Reshaping a nanobody against an archaeal endonuclease

The target, an endonuclease from Archaea or possibly one domain of it: MAFFVYMLRCSDGSLYTGYTSDLRRRLEEHKNGRGSRYVRSRLPVYLVHVEGFTRRKDAMKREREIKKLSRKQKKRLAGS

The starting binder, a 120-residue nanobody: QVQLQESGGGLVQPGGSLRLSCAASGSIFTLLLMGWYRQAPGKQREQVATISRSGSINYADSVKGRFTISRDNAKNTVYLQMNSLKPEDTAVYYCNAFRGLLVLEMPQSWGQGTQVTVSS

Computed backbone of the complex, before any changes:
Amino acid sequence: MAFFVYMLRCSDGSLYTGYTSDLRRRLEEHKNGRGSRYVRSRLPVYLVHVEGFTRRKDAMKREREIKKLSRKQKKRLAGS
Amino acid sequence: QVQLQESGGGLVQPGGSLRLSCAASGSIFTLLLMGWYRQAPGKQREQVATISRSGSINYADSVKGRFTISRDNAKNTVYLQMNSLKPEDTAVYYCNAFRGLLVLEMPQSWGQGTQVTVSS
């Protein structure tokens, strides 16, 4: 089983963090306006960071860690 | 389009070692995550190891301590050093990558696979 933590750069320059067991499907949902309300209002979005995990708990923990990072720290993960 | 080419598979005795390589080629892009998956006959494909562009690494419990993933960003290549190989490591090993989505639809690419067989 695979789990992913990912970051999107939104149209307003902000960074969105999520986790999923199916990154391709989740990205399609976001791009088609069927993802989170935050992302839907800030299209288009670009995939800028991904980490892979074999356990859901590890992915969930990492998502929470990334969400607590400063904007500057998040930009470093996204390579900006 | 990103194309992934695996190499380094083969037949090896239990306790032996192999090093897999996966080279990425194609359109200008950033490879955000590269990794290795494997599939044995009759089983679901499973994640073995992943490495992000920032260097974050994760291993499946079954290979931790025996396998090492590494990445050469200059060559757009990911490696899997497999030590202390066991018959249960026998599988087709697939390279996988997620790229930055600058324009289009297909963020994920798969290689065609390389066979690893561990048998005496």

The site centered on a target strand running from Leu47 to Phe53, with Phe4 on another strand. Around it lay helices carrying Leu23 to Lys31, Asp58 and Arg62, and Arg76 to Ala78, along with loop residues such as Val45 and Thr54.

No binding measurements stand behind this account: all structures and outcomes were computed. Each candidate was built on and compared with the best design so far, called the parent. Substitutions were always in the nanobody, which is numbered sequentially here, without an antibody numbering scheme.

The first candidate combined Leu32→Gly in CDR1 with Phe98→Gly and Leu104→Asp in CDR3, and was predicted to be very harmful. In the parent, Leu32 lay along target Leu47, Val48, His49 and Val50, Phe98 rested on target Phe4 and Leu23, and Leu104 only grazed target Lys31. The candidate could not be placed reliably on the target. Losing so much nonpolar surface was a likely cause, though no single substitution could be blamed.

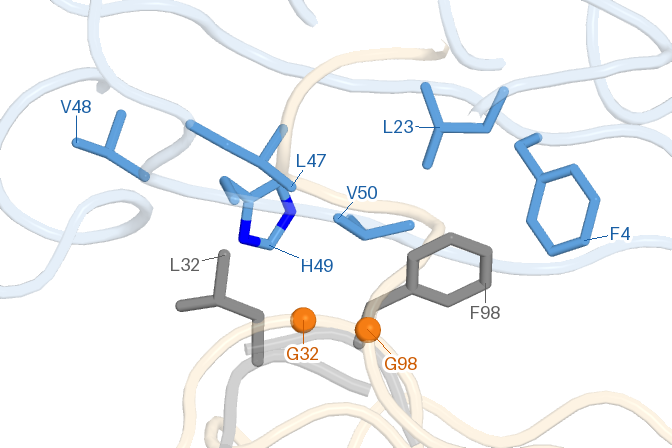
Leu32→Gly and Phe98→Gly laid onto the parent's pose near target Phe4, Leu23 and Leu47 to Val50, with old side chains in gray, new ones in orange and target residues in blue. Here and below, any dashes link polar atoms that lie close in one sampled model; only those that persist from model to model count as bonds in the text.

Thr50→Ile, in CDR2, was computed to be strongly unfavorable. Threonine had hydrogen-bonded to the backbone of target Gly52. Isoleucine still touched that glycine but had no hydroxyl to offer, which probably mattered beside an exposed polar backbone. Binder Arg53 also lost its hydrogen bond to target Ala78, and binder Ser56 left target Glu51.

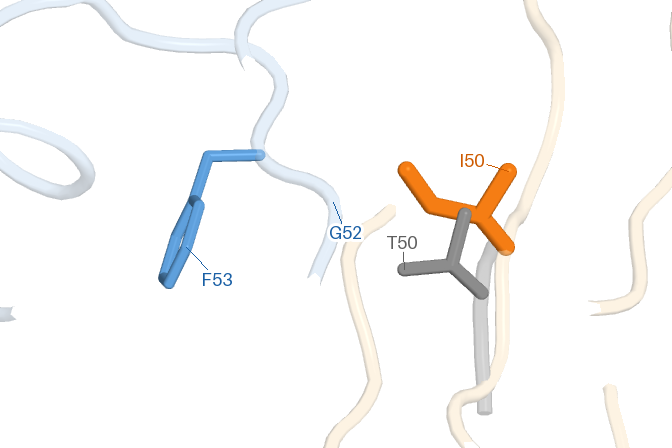
Thr50→Ile beside target Gly52 and Phe53.

In CDR1, Leu33→Phe was predicted to be severely damaging. The ring kept leucine's contacts with target Phe4, Val50 and Glu51 and reached Gly52 as well. However, binder Leu32 slipped off target His49, and binder Pro107 off target Leu27. The extra bulk may have disturbed the fit of the surrounding surface.

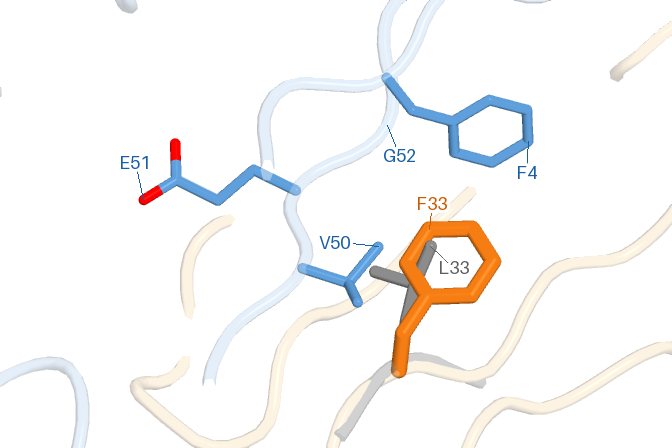
Leu33→Phe with target Phe4, Val50, Glu51 and Gly52.

The CDR3 substitution Leu101→Arg was predicted to be neutral, and the parent was kept. Both side chains only brushed target Tyr46 and Leu47, so the new charge apparently had little to gain or disrupt.

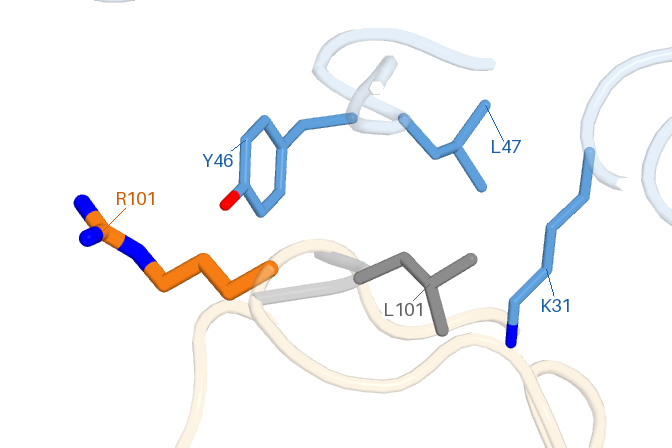
Leu101→Arg near target Lys31, Tyr46 and Leu47.

Leu32→Tyr was predicted to be highly deleterious. Leucine had fitted against the largely nonpolar target stretch from Leu47 to Val50, and with tyrosine no trustworthy binding arrangement emerged. A longer, rigid side chain with a polar tip may have been hard to accommodate there.

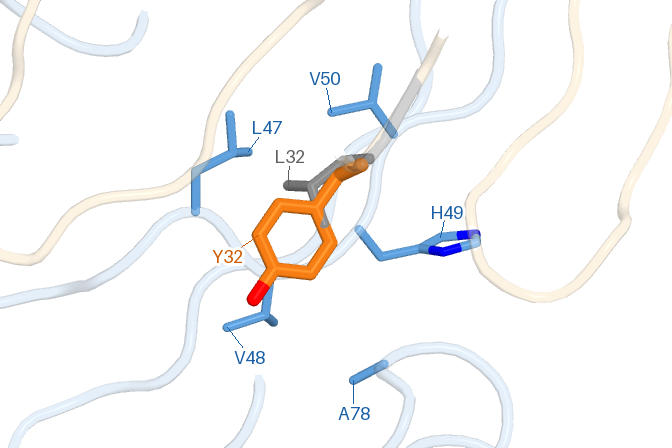
Leu32→Tyr with target Leu47 to Val50 and Ala78.

Asn58→Tyr, in CDR2, was predicted to be beneficial, and this candidate became the parent. Asparagine had rested only on target Phe53. Tyrosine spread across target Gly52, Phe53, Thr54 and Asp58 and hydrogen-bonded to Thr54 and Asp58. A broad ring ending in a hydroxyl seemed well suited to this mixed aromatic and polar patch.

Other contacts shifted too. Binder Ser54 settled against target Leu77 and bonded to its backbone, and binder Ser56 gained a hydrogen bond to target Glu51. Binder Arg53 lost its bond to target Ala78, while binder Gln47 and Thr50 lost their packing against target Ala2 and Gly52, respectively.

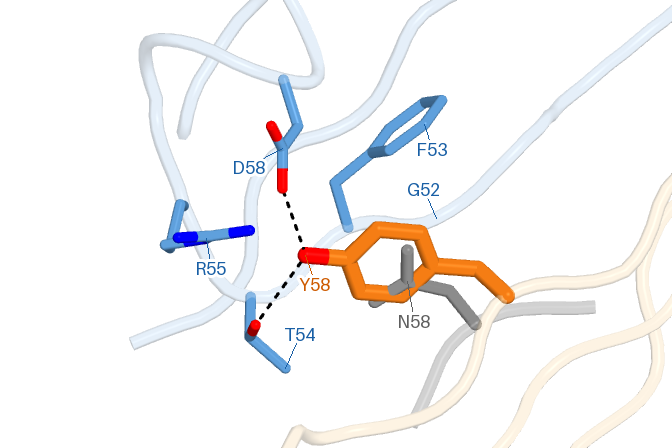
Asn58→Tyr with target Gly52 to Arg55 and Asp58.

Pro107→Glu, in CDR3, was computed to be favorable and was carried forward. In this parent, proline made only glancing contact with target Arg24 and Leu27. Glutamate merely skimmed Arg24, with no salt bridge, so local contacts did not explain the gain. Elsewhere, binder Arg53 hydrogen-bonded to the backbone of target Val48 and Ala78, binder Val103 met target Pro44, and binder Leu32 left target His49. Removing the proline may have let the nanobody settle differently.

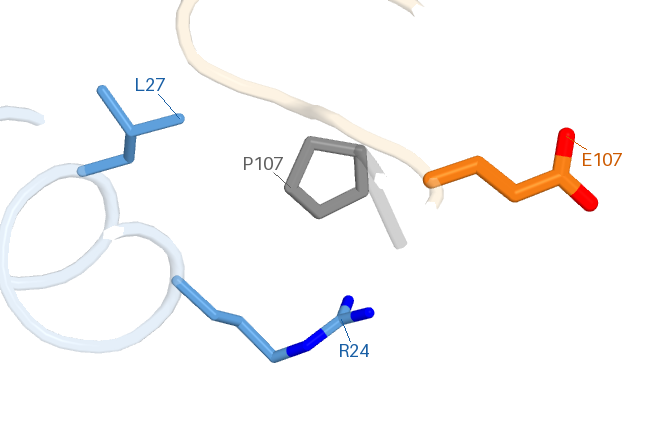
Pro107→Glu near target Arg24 and Leu27.

Together, the CDR2 substitutions Thr50→Pro, Ser54→Asp and Ser56→Arg were predicted to be harmful. Proline touched target Gly52 without threonine's hydrogen bond. Aspartate gave up serine's hold on target Leu77 and sat near the like charge of target Glu51. Arginine replaced a hydrogen bond to Glu51 with a salt bridge, but also came close to the positive target Arg62. Binder Tyr58 lost touch with target Gly52 and Thr54. Repulsion and missing hydrogen bonds plausibly outweighed the salt bridge, although the substitutions could not be judged separately.

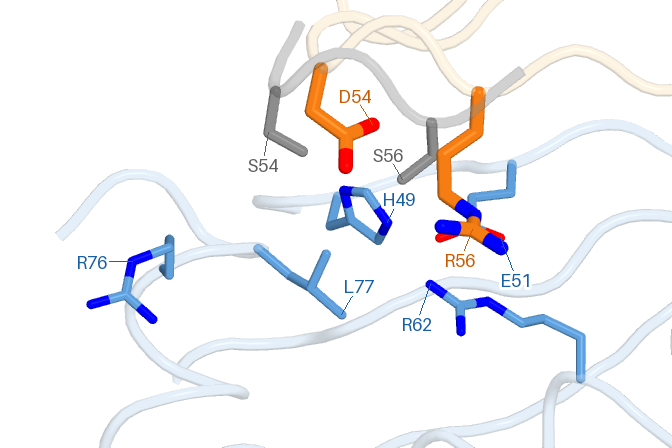
Ser54→Asp and Ser56→Arg among target His49, Glu51, Arg62, Arg76 and Leu77.

Leu32→Tyr was tried again, now alongside Tyr58 and Glu107, and was predicted to be severely damaging. Leucine had been lying against target Leu47, Val48 and Val50, and tyrosine once more left the nanobody without a dependable placement. The repeat suggested a poor local fit that changes elsewhere had not relieved.

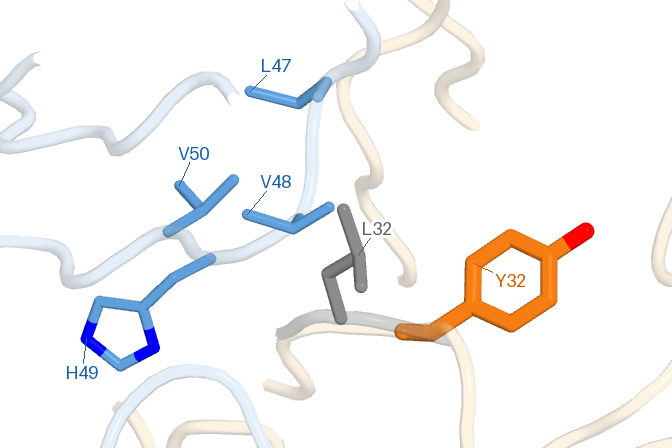
Leu32→Tyr laid onto the parent's pose beside target Leu47 to Val50.

For Ser54→Trp, the computed effect was strongly unfavorable. Tryptophan touched target Val48, Leu77, Ala78 and Gly79, but serine's hydrogen bond to the Leu77 backbone was gone. So were the bonds from neighboring binder Arg53 to the backbone of target Val48 and Ala78. The large ring seemed to have gained its contacts by displacing more useful polar ones.

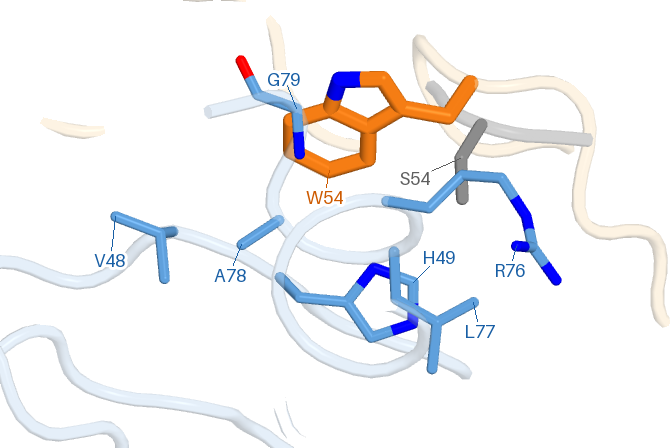
Ser54→Trp with target Val48, His49 and Arg76 to Gly79.

Thr50→Ala was predicted to be deleterious. Alanine hardly reached target Gly52 and made no hydrogen bond to it. In the framework, binder Tyr37 picked up target Ala2 while binder Gln47 lost target Thr54. Since larger and smaller nonpolar replacements had both fallen short, the hydroxyl looked like threonine's key feature.

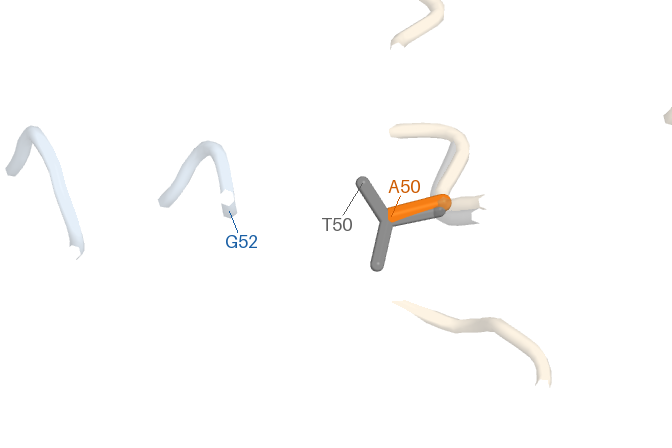
Thr50→Ala beside target Gly52.

Leu33→Thr was predicted to be very harmful. Threonine hydrogen-bonded to the backbone of target Val50 but gave up leucine's packing against Phe4, Val50 and Glu51. Binder Leu32 also left target Val50, and binder Gln47 lost its hold on target Phe53 and Thr54. The new bond was apparently a poor trade for a well-filled nonpolar spot.

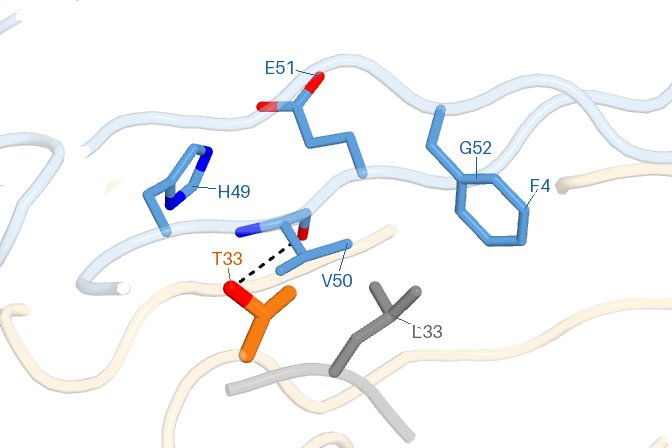
Leu33→Thr with target Phe4 and His49 to Gly52.

Tyr58→Trp was computed to be highly unfavorable. Tryptophan still lay against target Phe53 and Thr54, but lost contact with Gly52 and Asp58 and made none of tyrosine's hydrogen bonds. Binder Thr50 lost its bond to target Gly52, and binder Gln47 left target Thr54. An aromatic ring alone seemed insufficient without tyrosine's shape and hydroxyl.

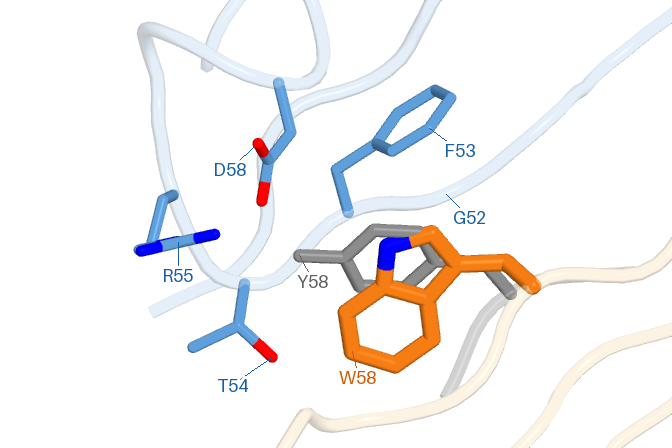
Tyr58→Trp with target Gly52 to Arg55 and Asp58.

Thr50→Lys was predicted to be severely damaging. Where threonine had bonded to the backbone of target Gly52, lysine left the whole complex uncertain. Lysine can donate hydrogen bonds, but its long, charged side chain probably could not stand in for a short one so close to the strand.

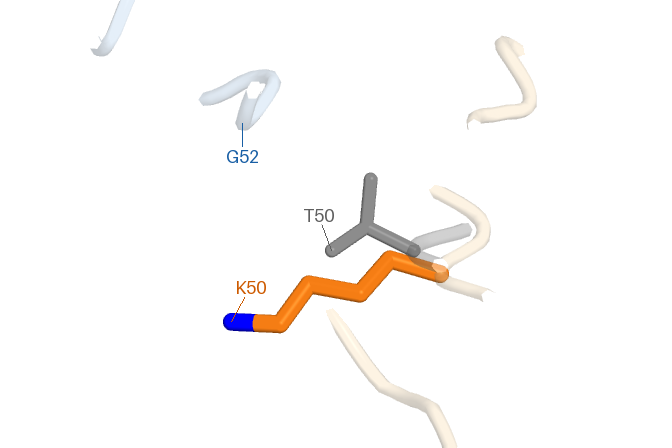
Thr50→Lys beside target Gly52.

A candidate pairing Tyr58→Asn with the CDR3 substitutions Val103→Tyr and Leu104→Pro was predicted to be harmful. Asparagine touched target Phe53 and bonded to the Gly52 backbone, but lost Thr54 and Asp58. Tyr103 kept only target Pro44 from valine's contacts with Pro44 and Tyr46.

Binder Leu104, peripheral at the start, had by now nestled against target Leu8, His30, Lys31 and Val45, with a backbone-to-backbone hydrogen bond to Val45. Proline, which lacks a backbone NH, touched target Leu27, Lys31 and Val45 without that bond. Undoing the earlier gain at position 58 was a likely contributor, but the effects were not separated.

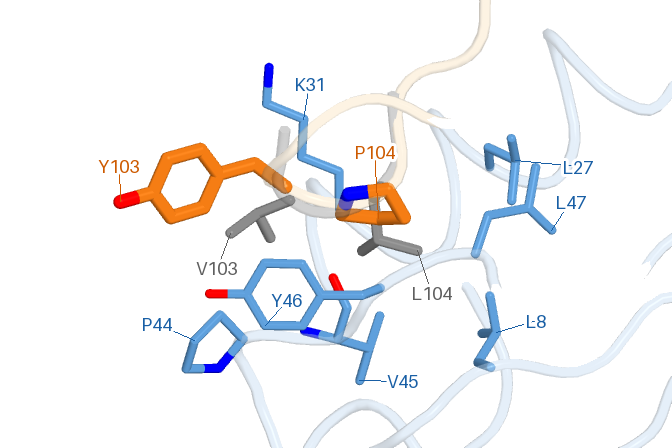
Val103→Tyr and Leu104→Pro with target Leu8, Leu27, Lys31 and Pro44 to Leu47.

The CDR3 combination of Phe98→Ile, Val103→Tyr and Glu105→Ser was predicted to be advantageous and became the parent. Isoleucine preserved phenylalanine's contacts with target Phe4 and Leu23. Tyr103 left target Pro44 and Tyr46 and only brushed Lys31, as did Ser105, which gave up glutamate's salt bridge to that lysine. Binder Leu104 gained target Leu27 but lost its backbone bond to target Val45. These contacts did not readily explain the improvement, and no one substitution could take the credit.

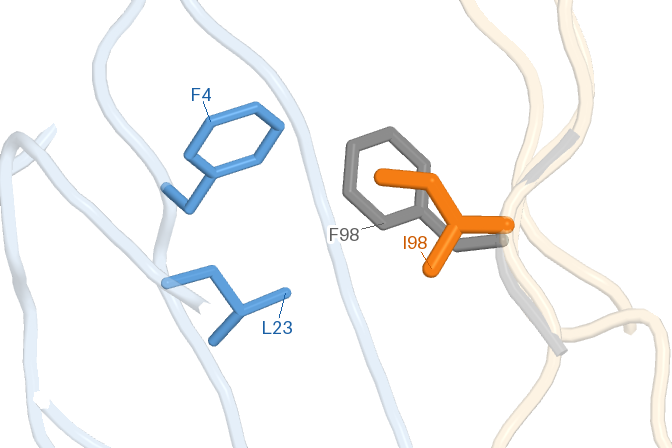
Phe98→Ile with target Phe4 and Leu23.

Leu33→Gly was predicted to be highly deleterious. With no side chain, the position lost target Phe4, Val50 and Glu51 and made no lasting contact. Binder Ile98 left target Leu23, binder Gln47 left target Thr54, and binder Tyr58 lost a hydrogen bond to Thr54. A new bond from binder Ser56 to target Arg62 did not compensate. Taken with phenylalanine and threonine, this suggested that the spot needed both leucine's size and its nonpolar character.

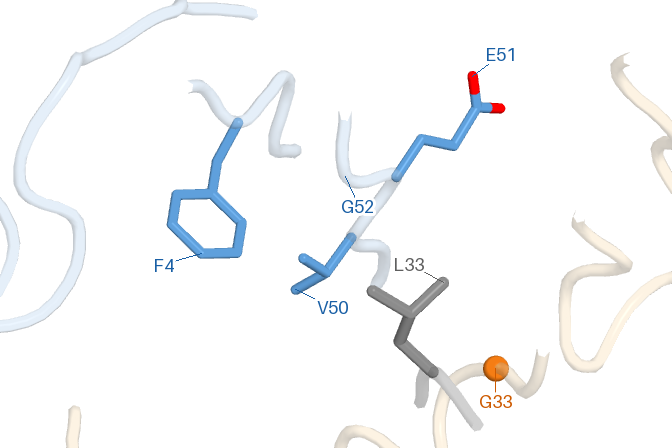
Leu33→Gly with target Phe4, Val50, Glu51 and Gly52.

The best design overall carried Asn58→Tyr, Phe98→Ile, Val103→Tyr, Glu105→Ser and Pro107→Glu. It was predicted to be far better than the start, with a confidently modelled interface.

Its sequence: QVQLQESGGGLVQPGGSLRLSCAASGSIFTLLLMGWYRQAPGKQREQVATISRSGSIYYADSVKGRFTISRDNAKNTVYLQMNSLKPEDTAVYYCNAIRGLLYLSMEQSWGQGTQVTVSS

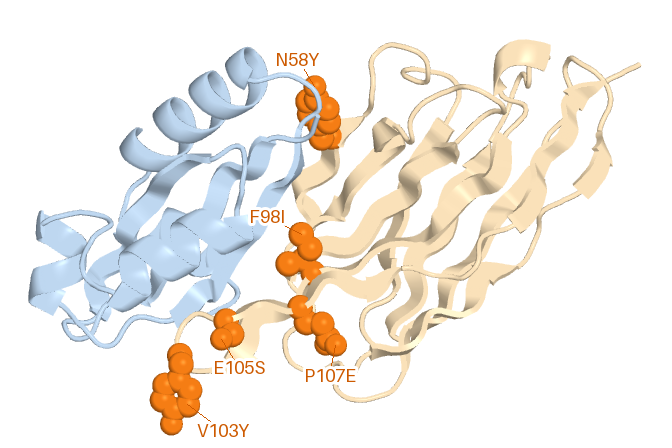
The final complex, with the target in pale blue, the binder in pale orange and side chains that differ from the start as orange spheres.

For this target, the predictions favored a closely fitted nonpolar core. Binder Leu32 and Leu33 covered the target strand from Leu47 to Glu51 and nearby Phe4. A hydrophobic residue at binder position 98, phenylalanine or isoleucine, met target Phe4 and Leu23, while binder Leu104 and Met106 covered the helix from Leu23 to Lys31.

Around that core, they favored polar groups of the right reach: binder Thr50 for the backbone of target Gly52, Tyr58 for target Thr54 and Asp58, and a small Ser54 for the Leu77 backbone, leaving Arg53 room to bond to target Val48 and Ala78. Binder Ser56 bonded to target Glu51, and framework Gln47 and Asp61 added a hydrogen bond to target Phe53 and a salt bridge to target Arg55, respectively.

Binder position 101 tolerated a charge, and glutamate was preferred to proline at 107. The predictions argued against aromatic bulk at 32, 33 or 54, shrinking Leu33, replacing Thr50, or putting tryptophan at 58. Less certainly, they also discouraged placing like charges beside target Glu51 and Arg62.